The target is a peptidase M15A C-terminal domain-containing protein, and the binder is a nanobody of 120 residues. The structures and the outcomes described here were all computed, none measured, so every statement about binding is a prediction drawn from models.

The target chain, possibly one domain of a larger protein, reads: MQVTKHFKLSEFACKDGTQVPEKYQGNVAALCLALEHLRARLGSPVVIISGYRTKEYNRRVGGASKSKHLTASAADVRLSGKSPAEVSACLEELIAEGTIPQGGIGVYPSQNFTHYDVRLSKARWDG

The starting nanobody reads: QVQLVETGGGLVQAGGSLRLSCAASGNTFSDYVFGWFRQAPGKQRELVAAIDRNGITAYADSVKGRFTISRDNTKGSVYLQMNSLKPEDTAVYYCAAYNYTRGTGSFSYWGRGTQVTVSS

Co-folded model of the target and the binder:
Amino acid sequence: MQVTKHFKLSEFACKDGTQVPEKYQGNVAALCLALEHLRARLGSPVVIISGYRTKEYNRRVGGASKSKHLTASAADVRLSGKSPAEVSACLEELIAEGTIPQGGIGVYPSQNFTHYDVRLSKARWDG
Amino acid sequence: QVQLVETGGGLVQAGGSLRLSCAASGNTFSDYVFGWFRQAPGKQRELVAAIDRNGITAYADSVKGRFTISRDNTKGSVYLQMNSLKPEDTAVYYCAAYNYTRGTGSFSYWGRGTQVTVSS
Repeated sequence: MQVTKHFKLSEFACKDGTQVPEKYQGNVAALCLALEHLRARLGSPVVIISGYRTKEYNRRVGGASKSKHLTASAADVRLSGKSPAEVSACLEELIAEGTIPQGGIGVYPSQNFTHYDVRLSKARWDG
Repeated sequence: QVQLVETGGGLVQAGGSLRLSCAASGNTFSDYVFGWFRQAPGKQRELVAAIDRNGITAYADSVKGRFTISRDNTKGSVYLQMNSLKPEDTAVYYCAAYNYTRGTGSFSYWGRGTQVTVSS
């Protein structure tokens, strides 16, 4: 299912093969709307490294017990030609403008991705 | 909090058009992403369309090109224009809202729904 202009629901499936549960598809829609702004601002395609995670998969990869990935409210993303820090800075600008929801931003330079979630409270970390 | 009331449902022939309206009352209309969801008999509820506060839209593949979501921030209303209707569009259509500044980051406010029936 194409959720927004540039994002399909299948891109957010758990890496264990589990599709996004129907109850969380609205969360994916909210996330995709925000990610369209990121894509437009930086002018590069957004690759979804990780989206929805089952509880089992989340434990396997060492994810937090209350991870926003568990409800499909988070995405780990990479943009070609952009560093994780550049992606983070763009997300910060978009949040400050009120264009996308406030949430968590995690920067993972060695793994080359940026985490964004729509938790509505500010959270920041380095990976 | 926001309260959502859908109107505009009804019976329409295949190939026809219908416009759904969702009146949103309560505080701060601009703080919400709005969506239309539908549930056909025996099926799970599915996303139809969504629109954020800046007008960026999302559509299910099955309705893209036929349905248009819009919002009127002055009137506090959300609309779903449905063109080229097919029998498989028959469902209860729900207006839903997600608050950018409060809540859980999910659609958590729901209307009662309005029935749309498309006859062949």

Residues are numbered sequentially along each chain, so the nanobody numbers do not follow an antibody numbering scheme. In the starting model, the nanobody sat against target helix residues around E22 to H37, with target loops on either side. From the binder's CDR2, I56 lay against target L33, E36 and H37, D52 hydrogen-bonded to H37, and N54 rested on H37 as well. A58 and Y59 met the target's N-terminal strand of residues at V3 and T4, where Y59 paired backbone to backbone with V3, and framework D61 reached M1 and Q2. In CDR3, binder Y98 covered target A30, Y100 lay on P101, and F107 sat on G26, as did framework F37. Framework Q44 lay against E22. This design was the first template.

The first round made two neighboring CDR3 substitutions together, S106I/F107N, and the pair was expected to reduce affinity. Before the change, S106 only grazed target N27, while F107 packed against G26. The model did not settle how the variant sits, so no new contacts can be read. Replacing aromatic F107 with small, polar asparagine may have cost the packing on G26, but the pair was not separated. The template stayed as it was.

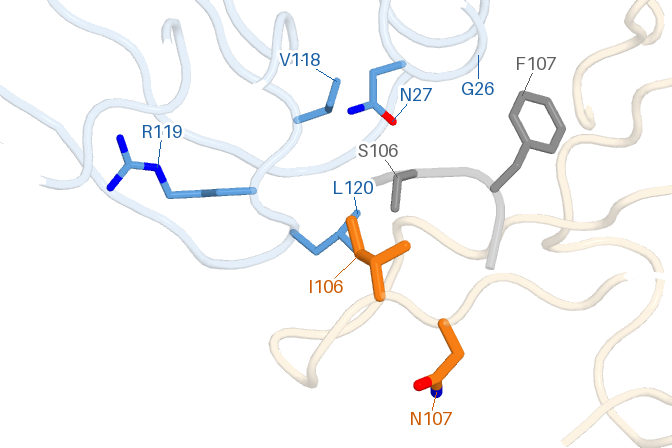
S106I/F107N, laid onto the earlier design's pose, with the old side chains in gray, the new ones in orange and target residues G26, N27, V118, R119 and L120 in blue. In every panel, a dashed line is a polar contact in that particular model; a bond that most other predictions lack is treated as absent in the text.

Next came G105I, also in CDR3, and computed binding went down. G105 lies lightly against target N27, S73, V118 and L120, a position touched from several sides. The isoleucine variant had no reliable placement. A plausible inference is that a bulky side chain does not fit where glycine has none. The starting design remained the template.

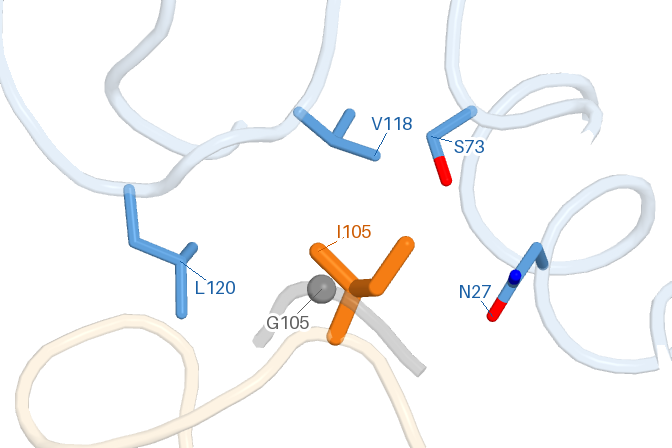
G105I beside target residues N27, S73, V118 and L120.

The following round paired V33T in CDR1 with N54R in CDR2, and the predicted effect was strongly positive. At position 33, valine and threonine alike made only slight contact with target L33. At position 54 the change was substantial: asparagine had rested on H37 alone, whereas R54 covered H37 and T99, hydrogen-bonded to T99, and used its side chain to hydrogen-bond to the backbone of E97. The longer, charged side chain probably accounts for the new reach, though the two substitutions were tested together and the gain cannot be assigned to one of them. V33T/N54R was carried forward as the new template.

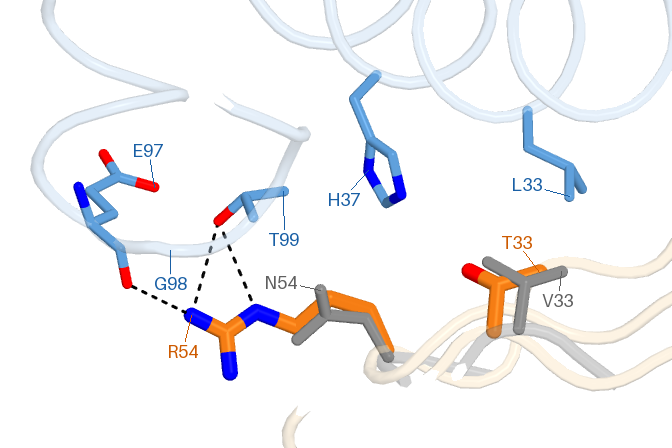
V33T/N54R with target residues L33, H37, E97, G98 and T99.

R102G, in CDR3, was tried on that template, and it was expected to reduce affinity. Both arginine and glycine touched target L120 only lightly. Elsewhere, binder Y100 lost its packing on target I100. The substitution removes a large, positively charged side chain, but the contacts do not show what that side chain was contributing. The template was kept.

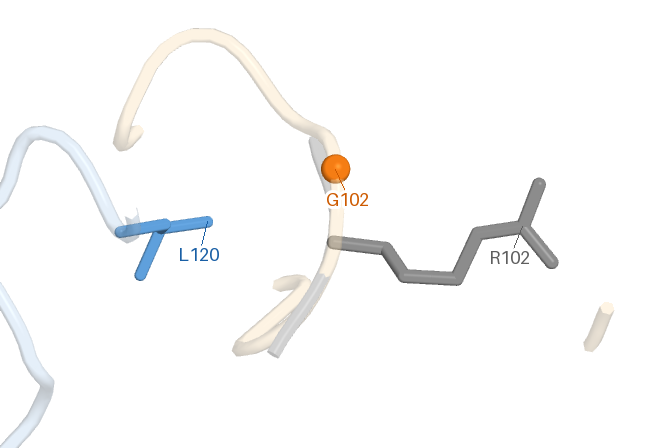
R102G next to target residue L120.

N99W/T104M enlarged two CDR3 side chains at once, and computed binding fell sharply. N99 had brushed target L120, and T104 had no lasting contact with the target. Neither replacement could be placed with any certainty. The added bulk may have been hard to accommodate, but the round does not show which position was responsible. Neither substitution was kept.

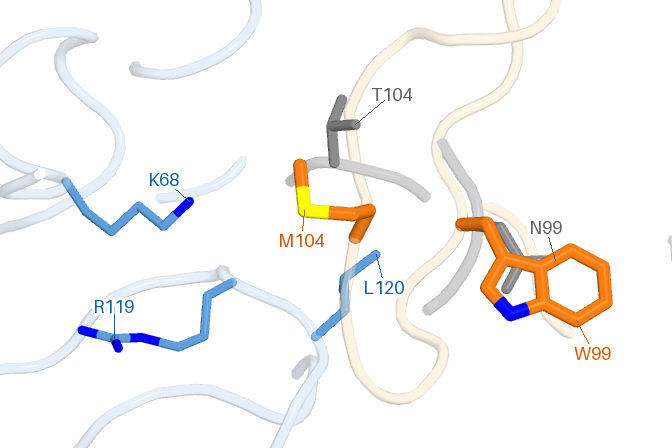
N99W/T104M, laid onto the earlier design's pose, with target residues K68, R119 and L120.

Position 102 was then revisited with R102L, for which the predicted effect was negative. Leucine, like arginine, made only a light contact with target L120. Leucine is sizable but uncharged, so together with the glycine result this hints that the positive charge matters here, although no charged partner on the target appears among the contacts. R102 stayed in the template.

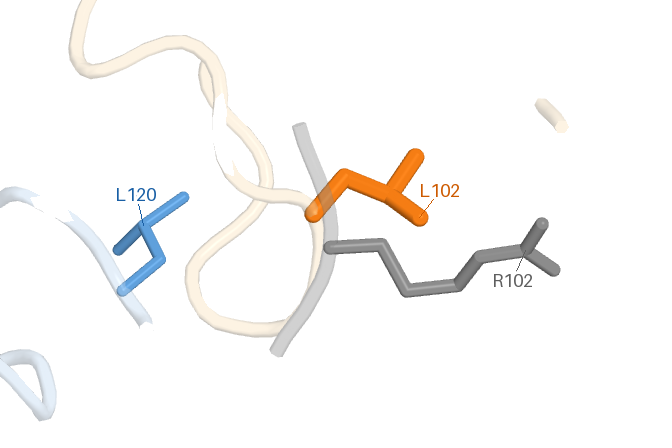
R102L next to target residue L120.

G105L put a different large side chain at the glycine position, and it was expected to reduce affinity by a wide margin. The glycine's light contacts with target N27, S73, V118 and L120 were replaced by a placement the model could not resolve. As with isoleucine, size is the likeliest objection. G105 was retained.

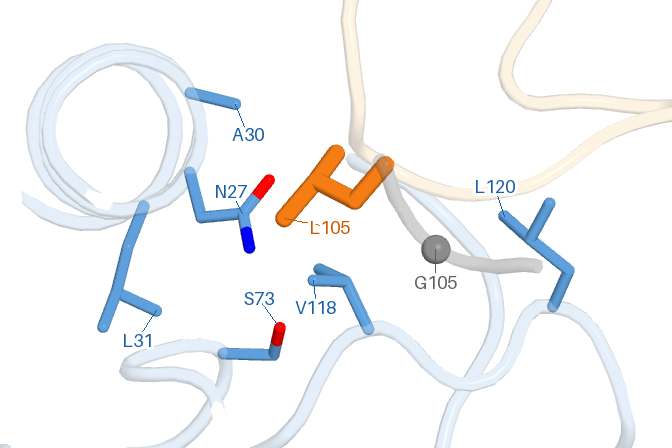
G105L with target residues N27, A30, L31, S73, V118 and L120.

S106K tested a long, charged side chain in CDR3, and computed binding went down. Serine had touched target N27 only slightly, and lysine did no more. The added positive charge found no visible partner, which may be why the extra length brought no benefit. The template did not change.

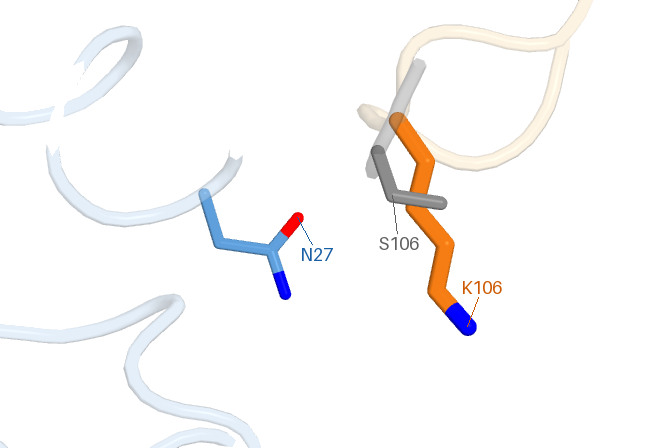
S106K next to target residue N27.

R54D reversed the charge at the CDR2 position altered earlier, and the predicted effect was strongly negative. D54 still rested on H37, but the arginine's contact with T99 and its hydrogen bonds to T99 and to the backbone of E97 were gone. Small new contacts, binder A58 on T4 and A60 on M1, did not make up for them. Aspartate is shorter and carries a negative charge near acidic E97, which probably counts against it. Because this was a single change, it shows directly that the template's prediction depends on R54, which was kept.

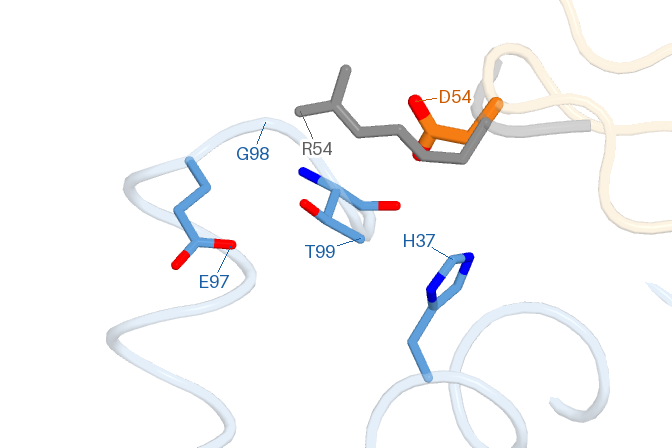
R54D with target residues H37, E97, G98 and T99.

I56L, in the middle of CDR2, exchanged one aliphatic side chain for another of the same size, and computed binding rose by a large amount. Both isoleucine and leucine packed against target L33, E36 and H37. Around them, binder A58 gained contact with L33 while D52 lost its own. Those small shifts do not account for so large an effect; a better fit of leucine's shape is possible but not demonstrated. I56L joined V33T/N54R in the template.

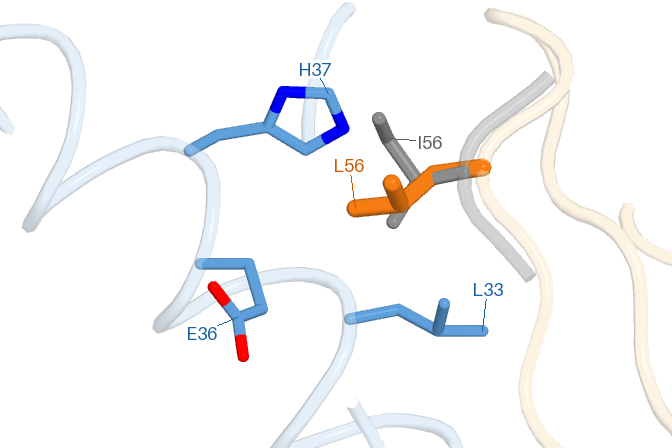
I56L with target residues L33, E36 and H37.

T33A trimmed the CDR1 side chain, and it was expected to reduce affinity. Neither threonine nor alanine held a lasting contact with the target. The differences appeared in CDR3 instead: binder Y100 lost its packing on G98 and its backbone pairing with target Q102, and S106 lost a hydrogen bond to N27. Any influence of T33 therefore seems indirect, and the contacts do not reveal its route. Threonine stayed.

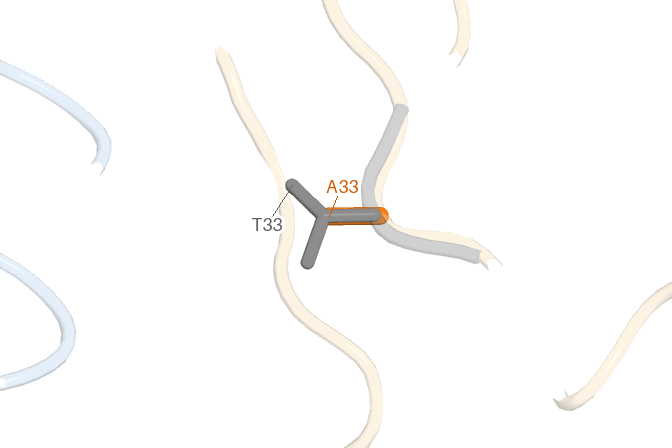
T33A in CDR1, where no target residue is close enough to be drawn.

L56I/Y100R combined a return to isoleucine in CDR2 with a charged replacement in CDR3, and computed binding dropped steeply. In the template, L56 packed on L33, E36 and H37, while binder Y100 lay across target G98, T99, I100 and P101 and paired backbone to backbone with Q102. The variant's own arrangement was unresolved. Losing the aromatic ring may have hurt, but L56I simply undoes a substitution that had been strongly favored, so the share due to Y100R is unknown. Both template residues were kept.

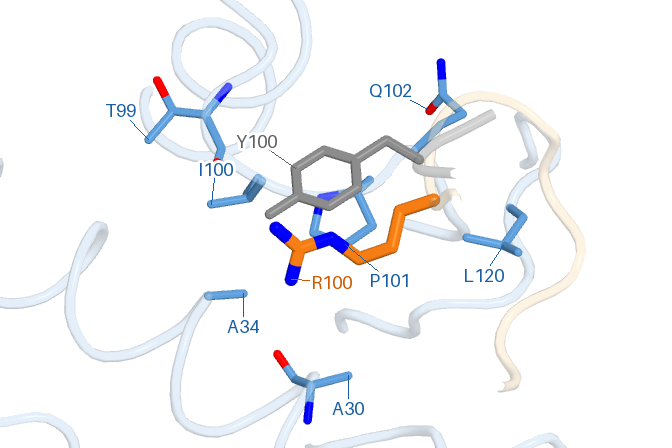
L56I/Y100R, laid onto the earlier design's pose and centered on position 100, with target residues A30, A34, T99, I100, P101, Q102 and L120.

D52L/T101M changed one residue in CDR2 and one in CDR3, and the predicted effect was strongly negative. D52 had hydrogen-bonded to target H37, and binder T101 had lightly touched Q102 and L120. The model gave no dependable position for the new side chains. Leucine's side chain cannot hydrogen-bond to H37, a likely cost, but the T101M contribution was never isolated. The template was unchanged.

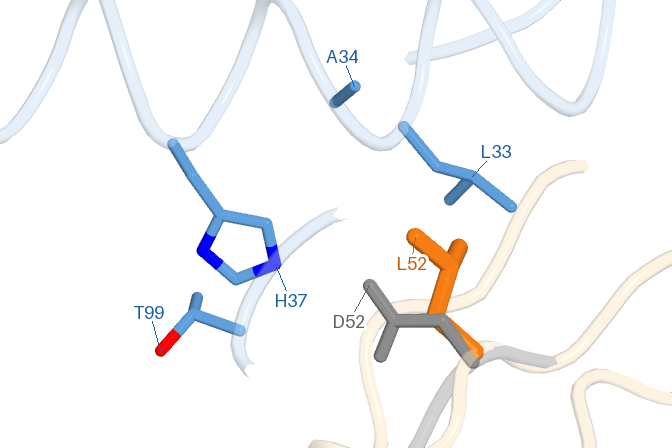
D52L/T101M, laid onto the earlier design's pose and centered on position 52, with target residues L33, A34, H37 and T99.

R102G was tested again, now on the template containing L56, and computed binding again went down. This time G102 formed a backbone-to-backbone hydrogen bond with target L120, yet binder A58 lost contact with L33 and Y100 lost contact with G98. The added bond evidently did not offset the other changes in the prediction. Arginine remained.

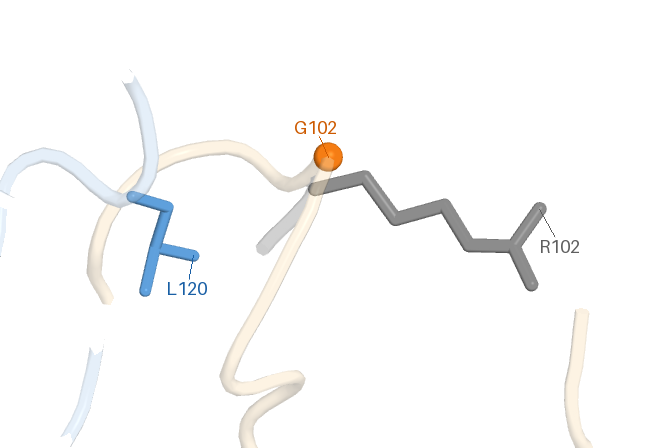
R102G on the updated template, next to target residue L120.

S106P replaced a small polar residue in CDR3 with a nonpolar one, and it was expected to enhance affinity. Serine's hydrogen bond to target N27 disappeared, as did the packing of binder Y98 on P101. In exchange, P106 packed against N27, A30 and V118. Nonpolar contact with A30 and V118 may have outweighed the lost hydrogen bond. The substitution entered the template.

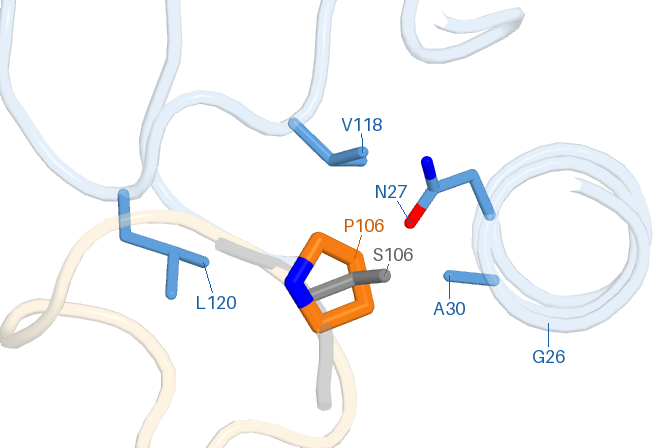
S106P with target residues G26, N27, A30, V118 and L120.

Y98F removed only the hydroxyl of a CDR3 tyrosine, and computed binding was essentially unchanged. Tyrosine had packed on target A30 and L120; phenylalanine kept both and added P101. The aromatic ring seems to do most of the work, with the hydroxyl adding little. With no predicted advantage, Y98 was left in place.

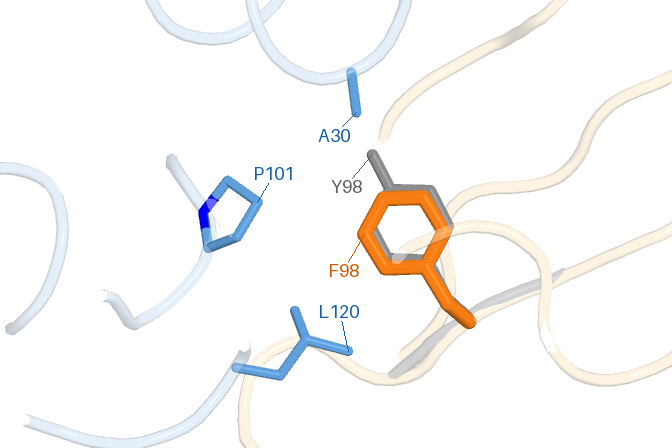
Y98F with target residues A30, P101 and L120.

P106M put a longer, flexible nonpolar side chain where the proline stood, and the predicted effect was negative. Methionine kept the contacts with target N27, A30 and V118 and gained one with L120. More contact therefore did not mean a better prediction, and the contacts do not explain why proline was preferred. P106 was retained.

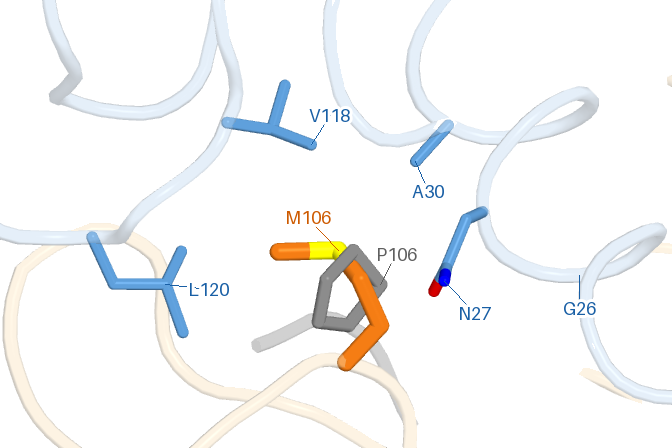
P106M with target residues G26, N27, A30, V118 and L120.

The overall best design is thus the starting nanobody with V33T, N54R, I56L and S106P, predicted to bind far better than the start. Its sequence reads: QVQLVETGGGLVQAGGSLRLSCAASGNTFSDYTFGWFRQAPGKQRELVAAIDRRGLTAYADSVKGRFTISRDNTKGSVYLQMNSLKPEDTAVYYCAAYNYTRGTGPFSYWGRGTQVTVSS

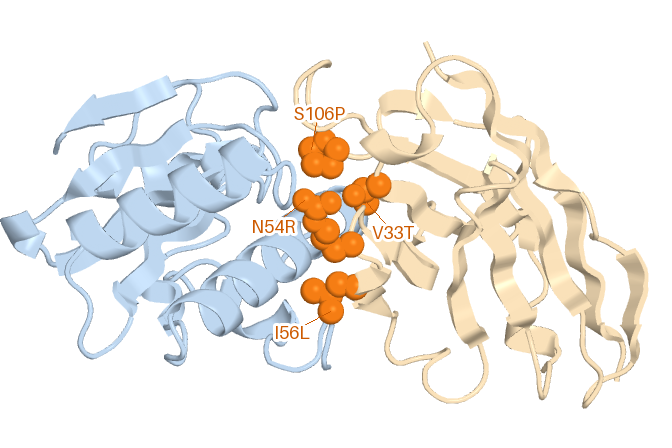
The whole final complex, with the target in pale blue, the binder in pale orange and the side chains that differ from the start shown as orange spheres.

The predictions favor a binder that anchors through CDR2 and closes over the target with CDR3. Position 54 wants a long, positively charged side chain that can reach T99 and the backbone of E97; aspartate there was strongly disfavored. Next to it, position 56 calls for an aliphatic side chain against L33, E36 and H37, with leucine preferred to isoleucine. D52 is worth keeping for its hydrogen bond to H37, although its replacement was tried only alongside another change.

In CDR3, position 98 needs an aromatic ring over A30 and L120, and tyrosine or phenylalanine serves about equally. Y100 covers the target loop from G98 to P101 and is best left alone, though its own importance was not isolated. Position 106 favors compact, nonpolar proline: lysine was worse than serine, and methionine worse than proline. Position 105 should stay glycine, since both bulky replacements were disfavored. R102 should also stay, even though its visible contact is slight. F107 on G26 is a sensible residue to preserve, with the reservation that it was altered only as part of a pair.

At the edges, Y59, D61 and K64 hold the target's N-terminal residues V3, M1 and Q2 and were never varied. T33 is preferred to alanine without touching the target steadily, while its merit over valine remains untested on its own. Binder E46 sits near target E22, which has the same charge, so a neutral or positive residue there would be a reasonable idea to test, not an established improvement. Above all, the predictions advise against negative charge near E97 and bulk at position 105, and against judging a substitution by its number of contacts alone.